Biochemist: How does an antibody grip a helix whose surface mixes greasy side chains with charged ones, next to a proline-rich loop? It has to cover the former without stranding the latter away from water. The target here is a thioredoxin-like fold domain-containing protein from the TACK group of archaea.

Target sequence: MLGRNACKVKLKEVKIKVVGSDPPCPKCIYFLEIAARVAKKYKVGVEHIDAFSPEAKRLKVLVVPSVFVDDKLIAAGDALNEVELEKFVEKALSGESFKAR

Starting antibody Fv: VH: EVQLLESGGGVVQPGGSLRLSCAASGFTDDPGMMNWVRQAPGRGLEWVSAISDILNLIYYADSVKGRFTISRDNSKNTLYLQMNSLRAEDTAVYYCAKFKLKESPGGGHVFFAYWGQGTLVTVSS VL: DIVMTQSPLSLPVTPGEPASISCRSSQSLVDSDGDNYLDWYLQKPGQSPQLLIYLASNRASGVPDRFSGSGSGTDFTLKISRVEAEDVGVYYCMQYLQIPYTFGQGTRLEIK

Structural biologist: Structures and outcomes alike are computed, not measured, with each change judged by how a prediction rates the interface. Numbering runs sequentially along each chain rather than following an antibody scheme.

Biochemist: What happens with heavy-chain L101R and E103M, both in CDR-H3?

Structural biologist: That design ranks far worse than the start. Leu101 lies against target Ile29 and Tyr30, whereas arginine leaves Ile29 for Lys27. Met103 meets target Tyr30 and Ala79, which glutamate only grazes. Trading a hydrophobic contact for neighbouring positive charges may be costly, but neither change is isolated.

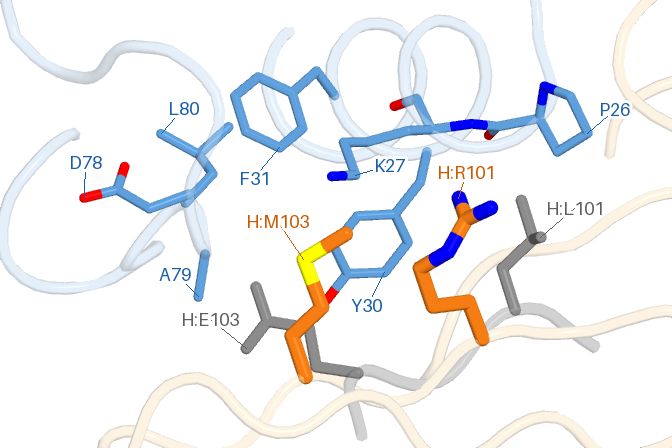
Heavy-chain L101R and E103M near target Lys27, Tyr30 and Ala79, with old side chains gray, new ones orange and target residues blue. The close-ups each come from a single predicted structure, whose polar contacts are dashed; the description keeps to bonds found in a majority of the models.

Biochemist: And heavy-chain L101F with H109F?

Structural biologist: The pair is predicted to be neutral. Phe101 keeps leucine's contacts with target Ile29 and Tyr30, suggesting that either hydrophobic side chain serves. His109 rests on target Lys27 and Tyr30, while Phe109 finds no lasting partner here.

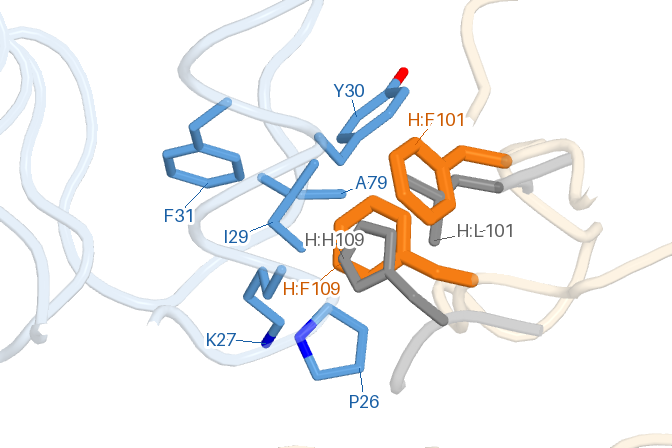
Heavy-chain L101F and H109F with target Lys27, Ile29 and Tyr30.

Biochemist: What about heavy-chain D29E with light-chain D33R?

Structural biologist: It ranks about level with the start. Heavy-chain residue 29 keeps its backbone hydrogen bond with target Arg37. Light-chain Asp33 forms a salt bridge with target Lys27, and arginine puts a like charge there instead. The contacts don't explain why that is tolerated.

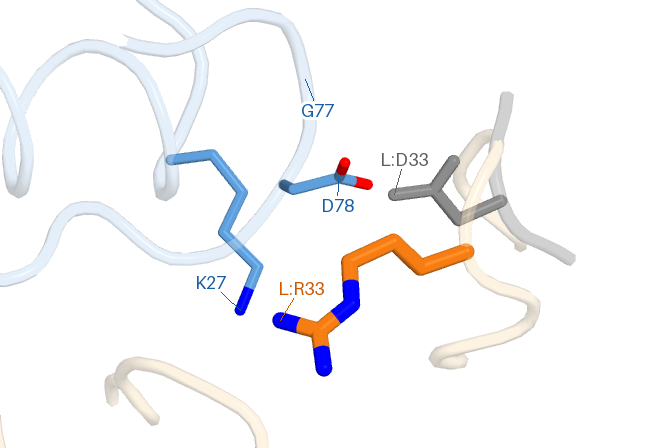
Light-chain D33R beside target Lys27, Gly77 and Asp78.

Biochemist: How do heavy-chain I54N and H109F fare together?

Structural biologist: The ranking is essentially unchanged. Asn54, in CDR-H2, gives up isoleucine's packing against target Ala36 and Arg37 but adds a hydrogen bond to Glu33, perhaps an even trade. Phe109 covers target Lys27 and Tyr30 as histidine does.

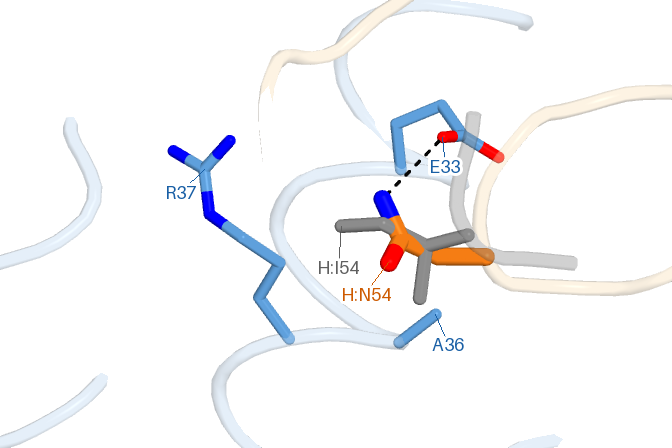
Heavy-chain I54N with target Glu33, Ala36 and Arg37.

Biochemist: And heavy-chain M33L, in CDR-H1?

Structural biologist: It is predicted to be neutral. Both side chains touch target Ile29, so leucine seems to supply an equivalent nonpolar surface.

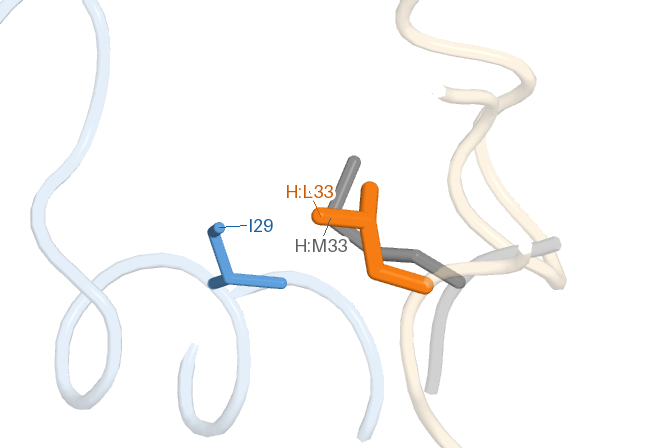
Heavy-chain M33L next to target Ile29.

Biochemist: What does heavy-chain E103Y do?

Structural biologist: It ranks about the same. Glutamate only brushes target Tyr30, Ala79 and Leu80, while tyrosine settles against Ala79. That contact is probably too peripheral to matter.

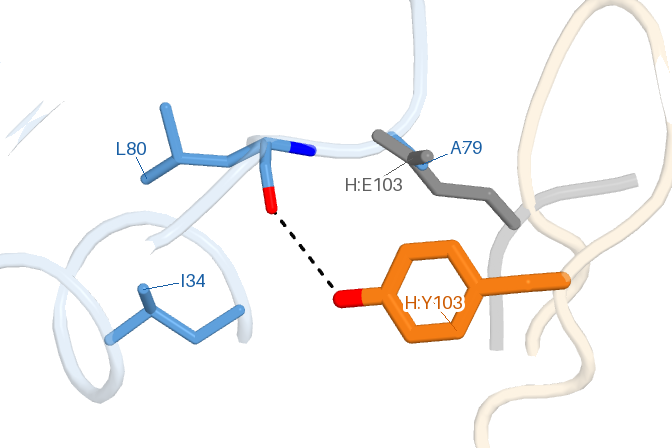
Heavy-chain E103Y near target Ala79 and Leu80, with the old binder laid onto the new pose.

Biochemist: And adding a side chain with heavy-chain G32L?

Structural biologist: Also neutral in the prediction. Glycine hardly reaches target Glu33, whereas leucine presses on Glu33 and Arg37. The antibody shifts, so heavy-chain Asp30 gains a salt bridge with target Lys40 while heavy-chain Pro31 leaves target Tyr30 and Glu33. Gains and losses may cancel.

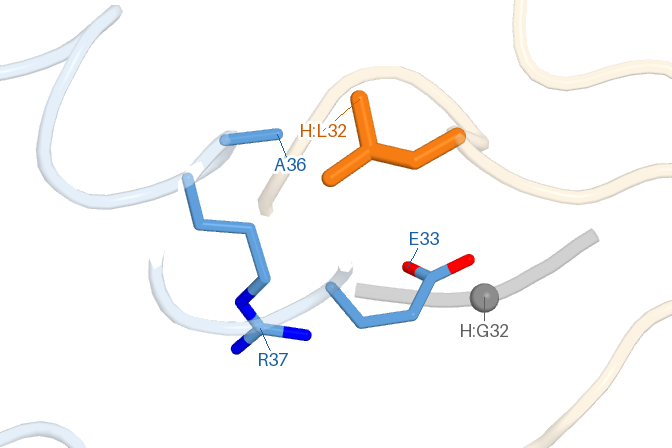
Heavy-chain G32L near target Glu33 and Arg37, with the old binder superposed on the new pose.

Biochemist: What about light-chain Y37S, in CDR-L1?

Structural biologist: That ranks worse, so the start remains the running best. Tyr37 sits against target Pro26, and serine makes no stable contact. Aromatic faces suit proline rings, and although light-chain Tyr101 now reaches Pro26, it apparently doesn't compensate.

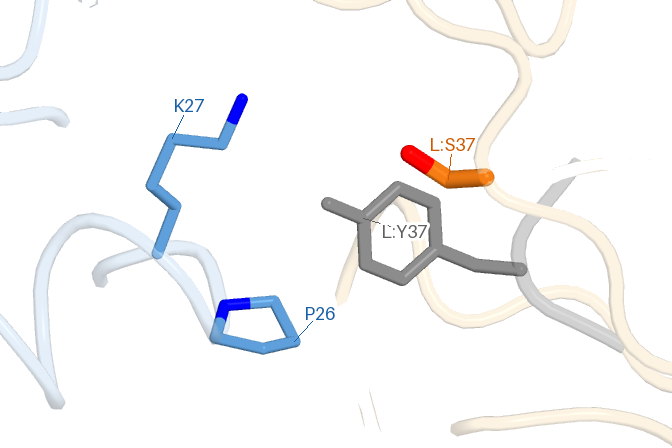
Light-chain Y37S with target Pro26 and Lys27.

Biochemist: And heavy-chain D53V with H109F?

Structural biologist: This design ranks better, and both changes carry forward as the running best. Val53 keeps the backbone hydrogen bond to target Glu33 while removing a negative charge near it. Phe109 contacts target Pro26 as well as Lys27 and Tyr30. In the shifted pose, heavy-chain Gly32 and Gly106 gain backbone hydrogen bonds to target Glu33 and Leu80, respectively. Less repulsion and broader packing are both plausible, but neither change is tested alone.

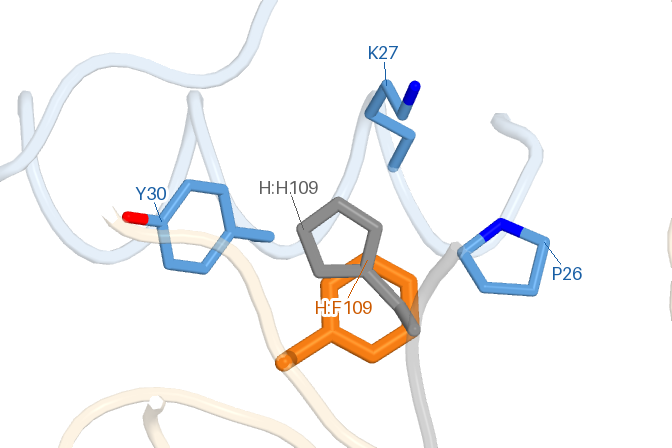
Heavy-chain H109F with target Pro26, Lys27 and Tyr30.

Biochemist: From there, what does heavy-chain F109L do?

Structural biologist: It is predicted to be deleterious. Leucine holds none of the ring's contacts with target Pro26, Lys27 and Tyr30. The pose moves, and CDR-H3 loses backbone hydrogen bonds to target Tyr30, Leu80 and Glu84. A flat ring may fit this patch better than a branched chain.

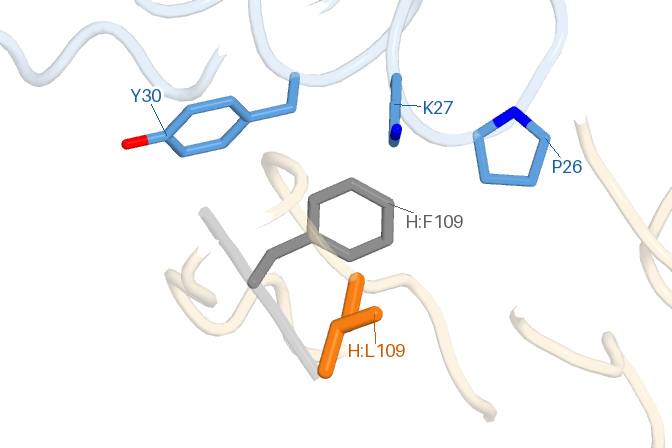
Heavy-chain F109L beside target Pro26, Lys27 and Tyr30.

Biochemist: How about heavy-chain P31Y with V53T?

Structural biologist: It ranks far worse than the running best. Tyr31 retains proline's contacts with target Glu33, Ile34 and Arg37, adds Tyr30, and hydrogen-bonds to Arg37 and Glu82. Thr53 bonds to Glu33 through its side chain instead of its backbone. The pose shifts and heavy-chain Gly106 loses its hydrogen bonds, but the contacts don't readily explain so large a drop.

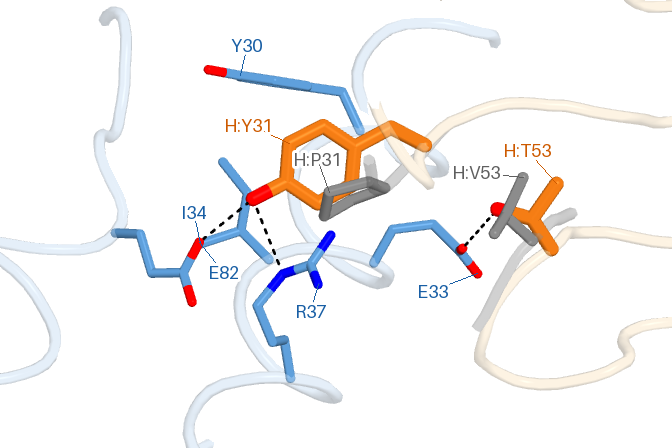
Heavy-chain P31Y and V53T with target Tyr30, Glu33, Arg37 and Glu82.

Biochemist: And heavy-chain P31Y with V53R?

Structural biologist: This ranks worse than the running best too. Tyr31 lies on target Ala36, Arg37 and Lys40, away from proline's partners Glu33 and Ile34. Arg53 has no steady contact, and both it and heavy-chain Ser52 lose their bonds to target Glu33. The bulkier residues may push the antibody along the helix, though the blame can't be divided.

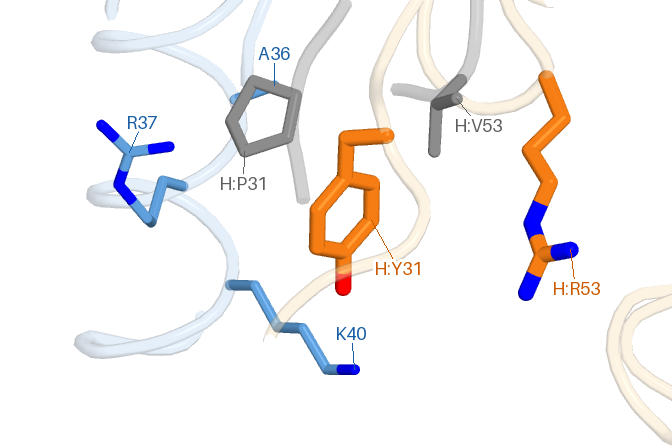
Heavy-chain P31Y and V53R with target Ala36, Arg37 and Lys40, the old binder laid onto the new pose.

Biochemist: What happens with heavy-chain G106S and G108N?

Structural biologist: Together they are predicted to be deleterious. Gly106 makes backbone hydrogen bonds with target Leu80 and Glu84, and Gly108 with Tyr30. Ser106 loses contact and Asn108 merely skims the surface. Glycine may allow a loop shape that one or both replacements resist.

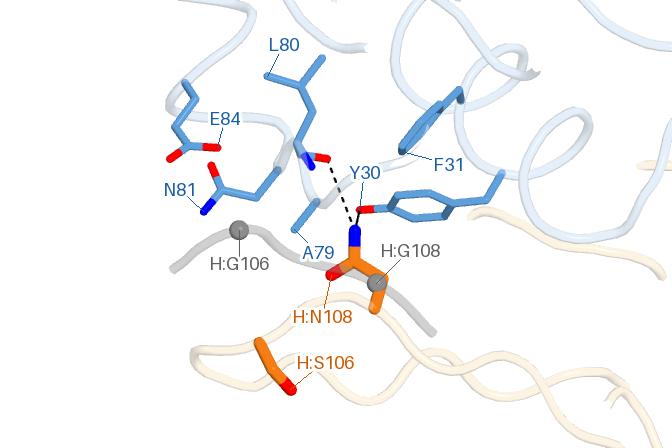
Heavy-chain G106S and G108N near target Tyr30, Leu80 and Glu84.

Biochemist: And heavy-chain S52A with light-chain D35F?

Structural biologist: The design ranks worse. Heavy-chain Ser52 hydrogen-bonds to target Glu33, and light-chain Asp35 forms a salt bridge with target Lys27 in the running best. Neither replacement keeps hold, and the pose shifts. Depriving either target charge of its polar partner could account for this.

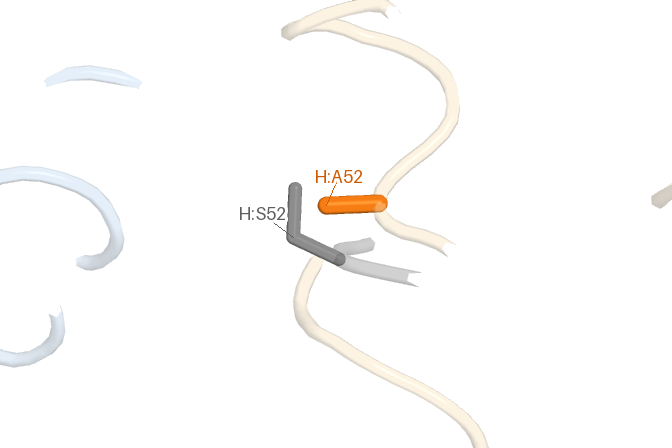
Heavy-chain S52A, with the old binder laid onto the new pose and no target residue close enough to draw.

Biochemist: What about heavy-chain S52T alone?

Structural biologist: It is predicted to be beneficial and joins the running best. Threonine keeps a hydroxyl bonded to target Glu33, though without serine's packing there. As the pose adjusts, heavy-chain Pro31, Tyr59 and Leu101 gain contacts with target Tyr30, Pro23 and Pro26, respectively, while heavy-chain Gly106 loses its hydrogen bonds. The extra methyl may seat the loop more favorably.

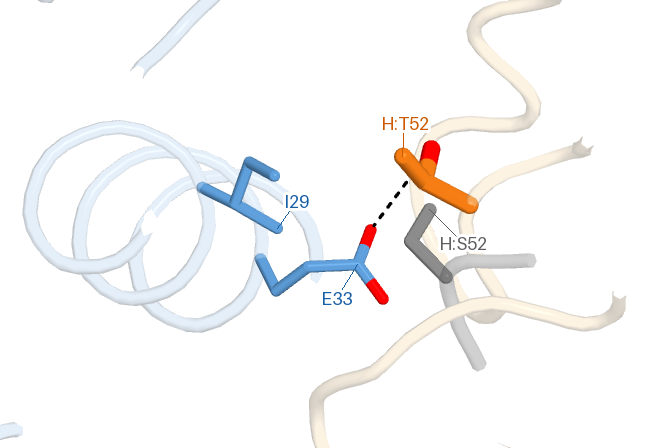
Heavy-chain S52T with target Ile29 and Glu33.

Biochemist: And heavy-chain V53P?

Structural biologist: That ranks worse, so valine stays. Proline touches target Glu33 and Ala36 but lacks the backbone NH needed for valine's hydrogen bond to Glu33. The antibody also shifts, pulling heavy-chain Pro31 off target Tyr30, Glu33 and Ile34. The missing donor is a likely cause.

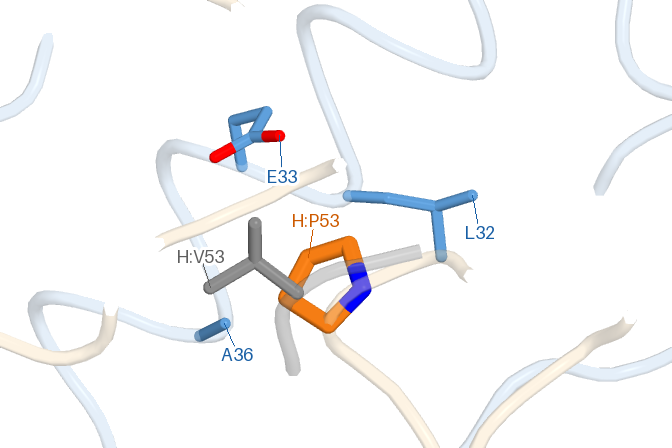
Heavy-chain V53P near target Leu32, Glu33 and Ala36, with the old binder superposed on the new pose.

Biochemist: Which design is best overall?

Structural biologist: The one carrying heavy-chain S52T, D53V and H109F. It ranks far better than the start, and its interface is predicted with confidence.

Final sequence: VH: EVQLLESGGGVVQPGGSLRLSCAASGFTDDPGMMNWVRQAPGRGLEWVSAITVILNLIYYADSVKGRFTISRDNSKNTLYLQMNSLRAEDTAVYYCAKFKLKESPGGGFVFFAYWGQGTLVTVSS VL: DIVMTQSPLSLPVTPGEPASISCRSSQSLVDSDGDNYLDWYLQKPGQSPQLLIYLASNRASGVPDRFSGSGSGTDFTLKISRVEAEDVGVYYCMQYLQIPYTFGQGTRLEIK

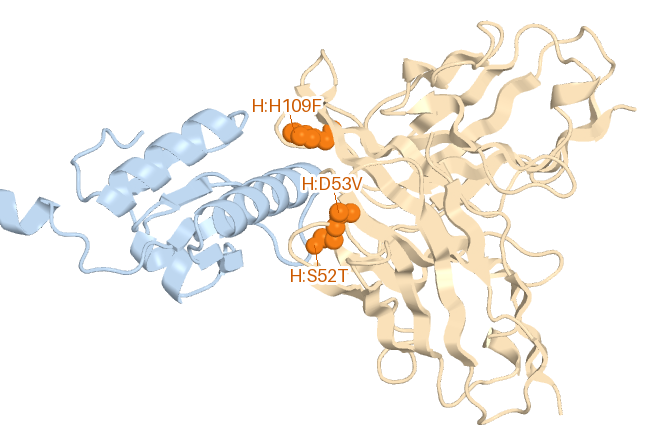
The whole final complex, with the target pale blue, the binder pale orange and side chains that differ from the start as orange spheres.

Biochemist: So what does this target want from a binder?

Structural biologist: The predictions favor surrounding target Glu33 with neutral hydrogen-bond donors: a hydroxyl at heavy-chain 52, preferably threonine, and the backbone of heavy-chain 32 and 53 to 55. Valine suits heavy-chain 53, whereas proline removes a donor.

Around that centre they favor nonpolar packing. Heavy-chain Pro31 covers target Tyr30 and Ile34, while methionine or leucine at heavy-chain 33 and leucine or phenylalanine at 101 cover target Ile29. Rings are preferred at heavy-chain 109, against target Lys27 and Tyr30, and at light-chain 37, against target Pro26. The salt bridge from light-chain Asp33 appears dispensable.

They disfavor leucine at heavy-chain 109 and serine at light-chain 37. Paired changes also cast suspicion, less certainly, on heavy-chain Arg101, Tyr31 and Ala52, on light-chain Phe35, and on replacing heavy-chain Gly106 and Gly108. Extra contacts alone do not ensure a better rank.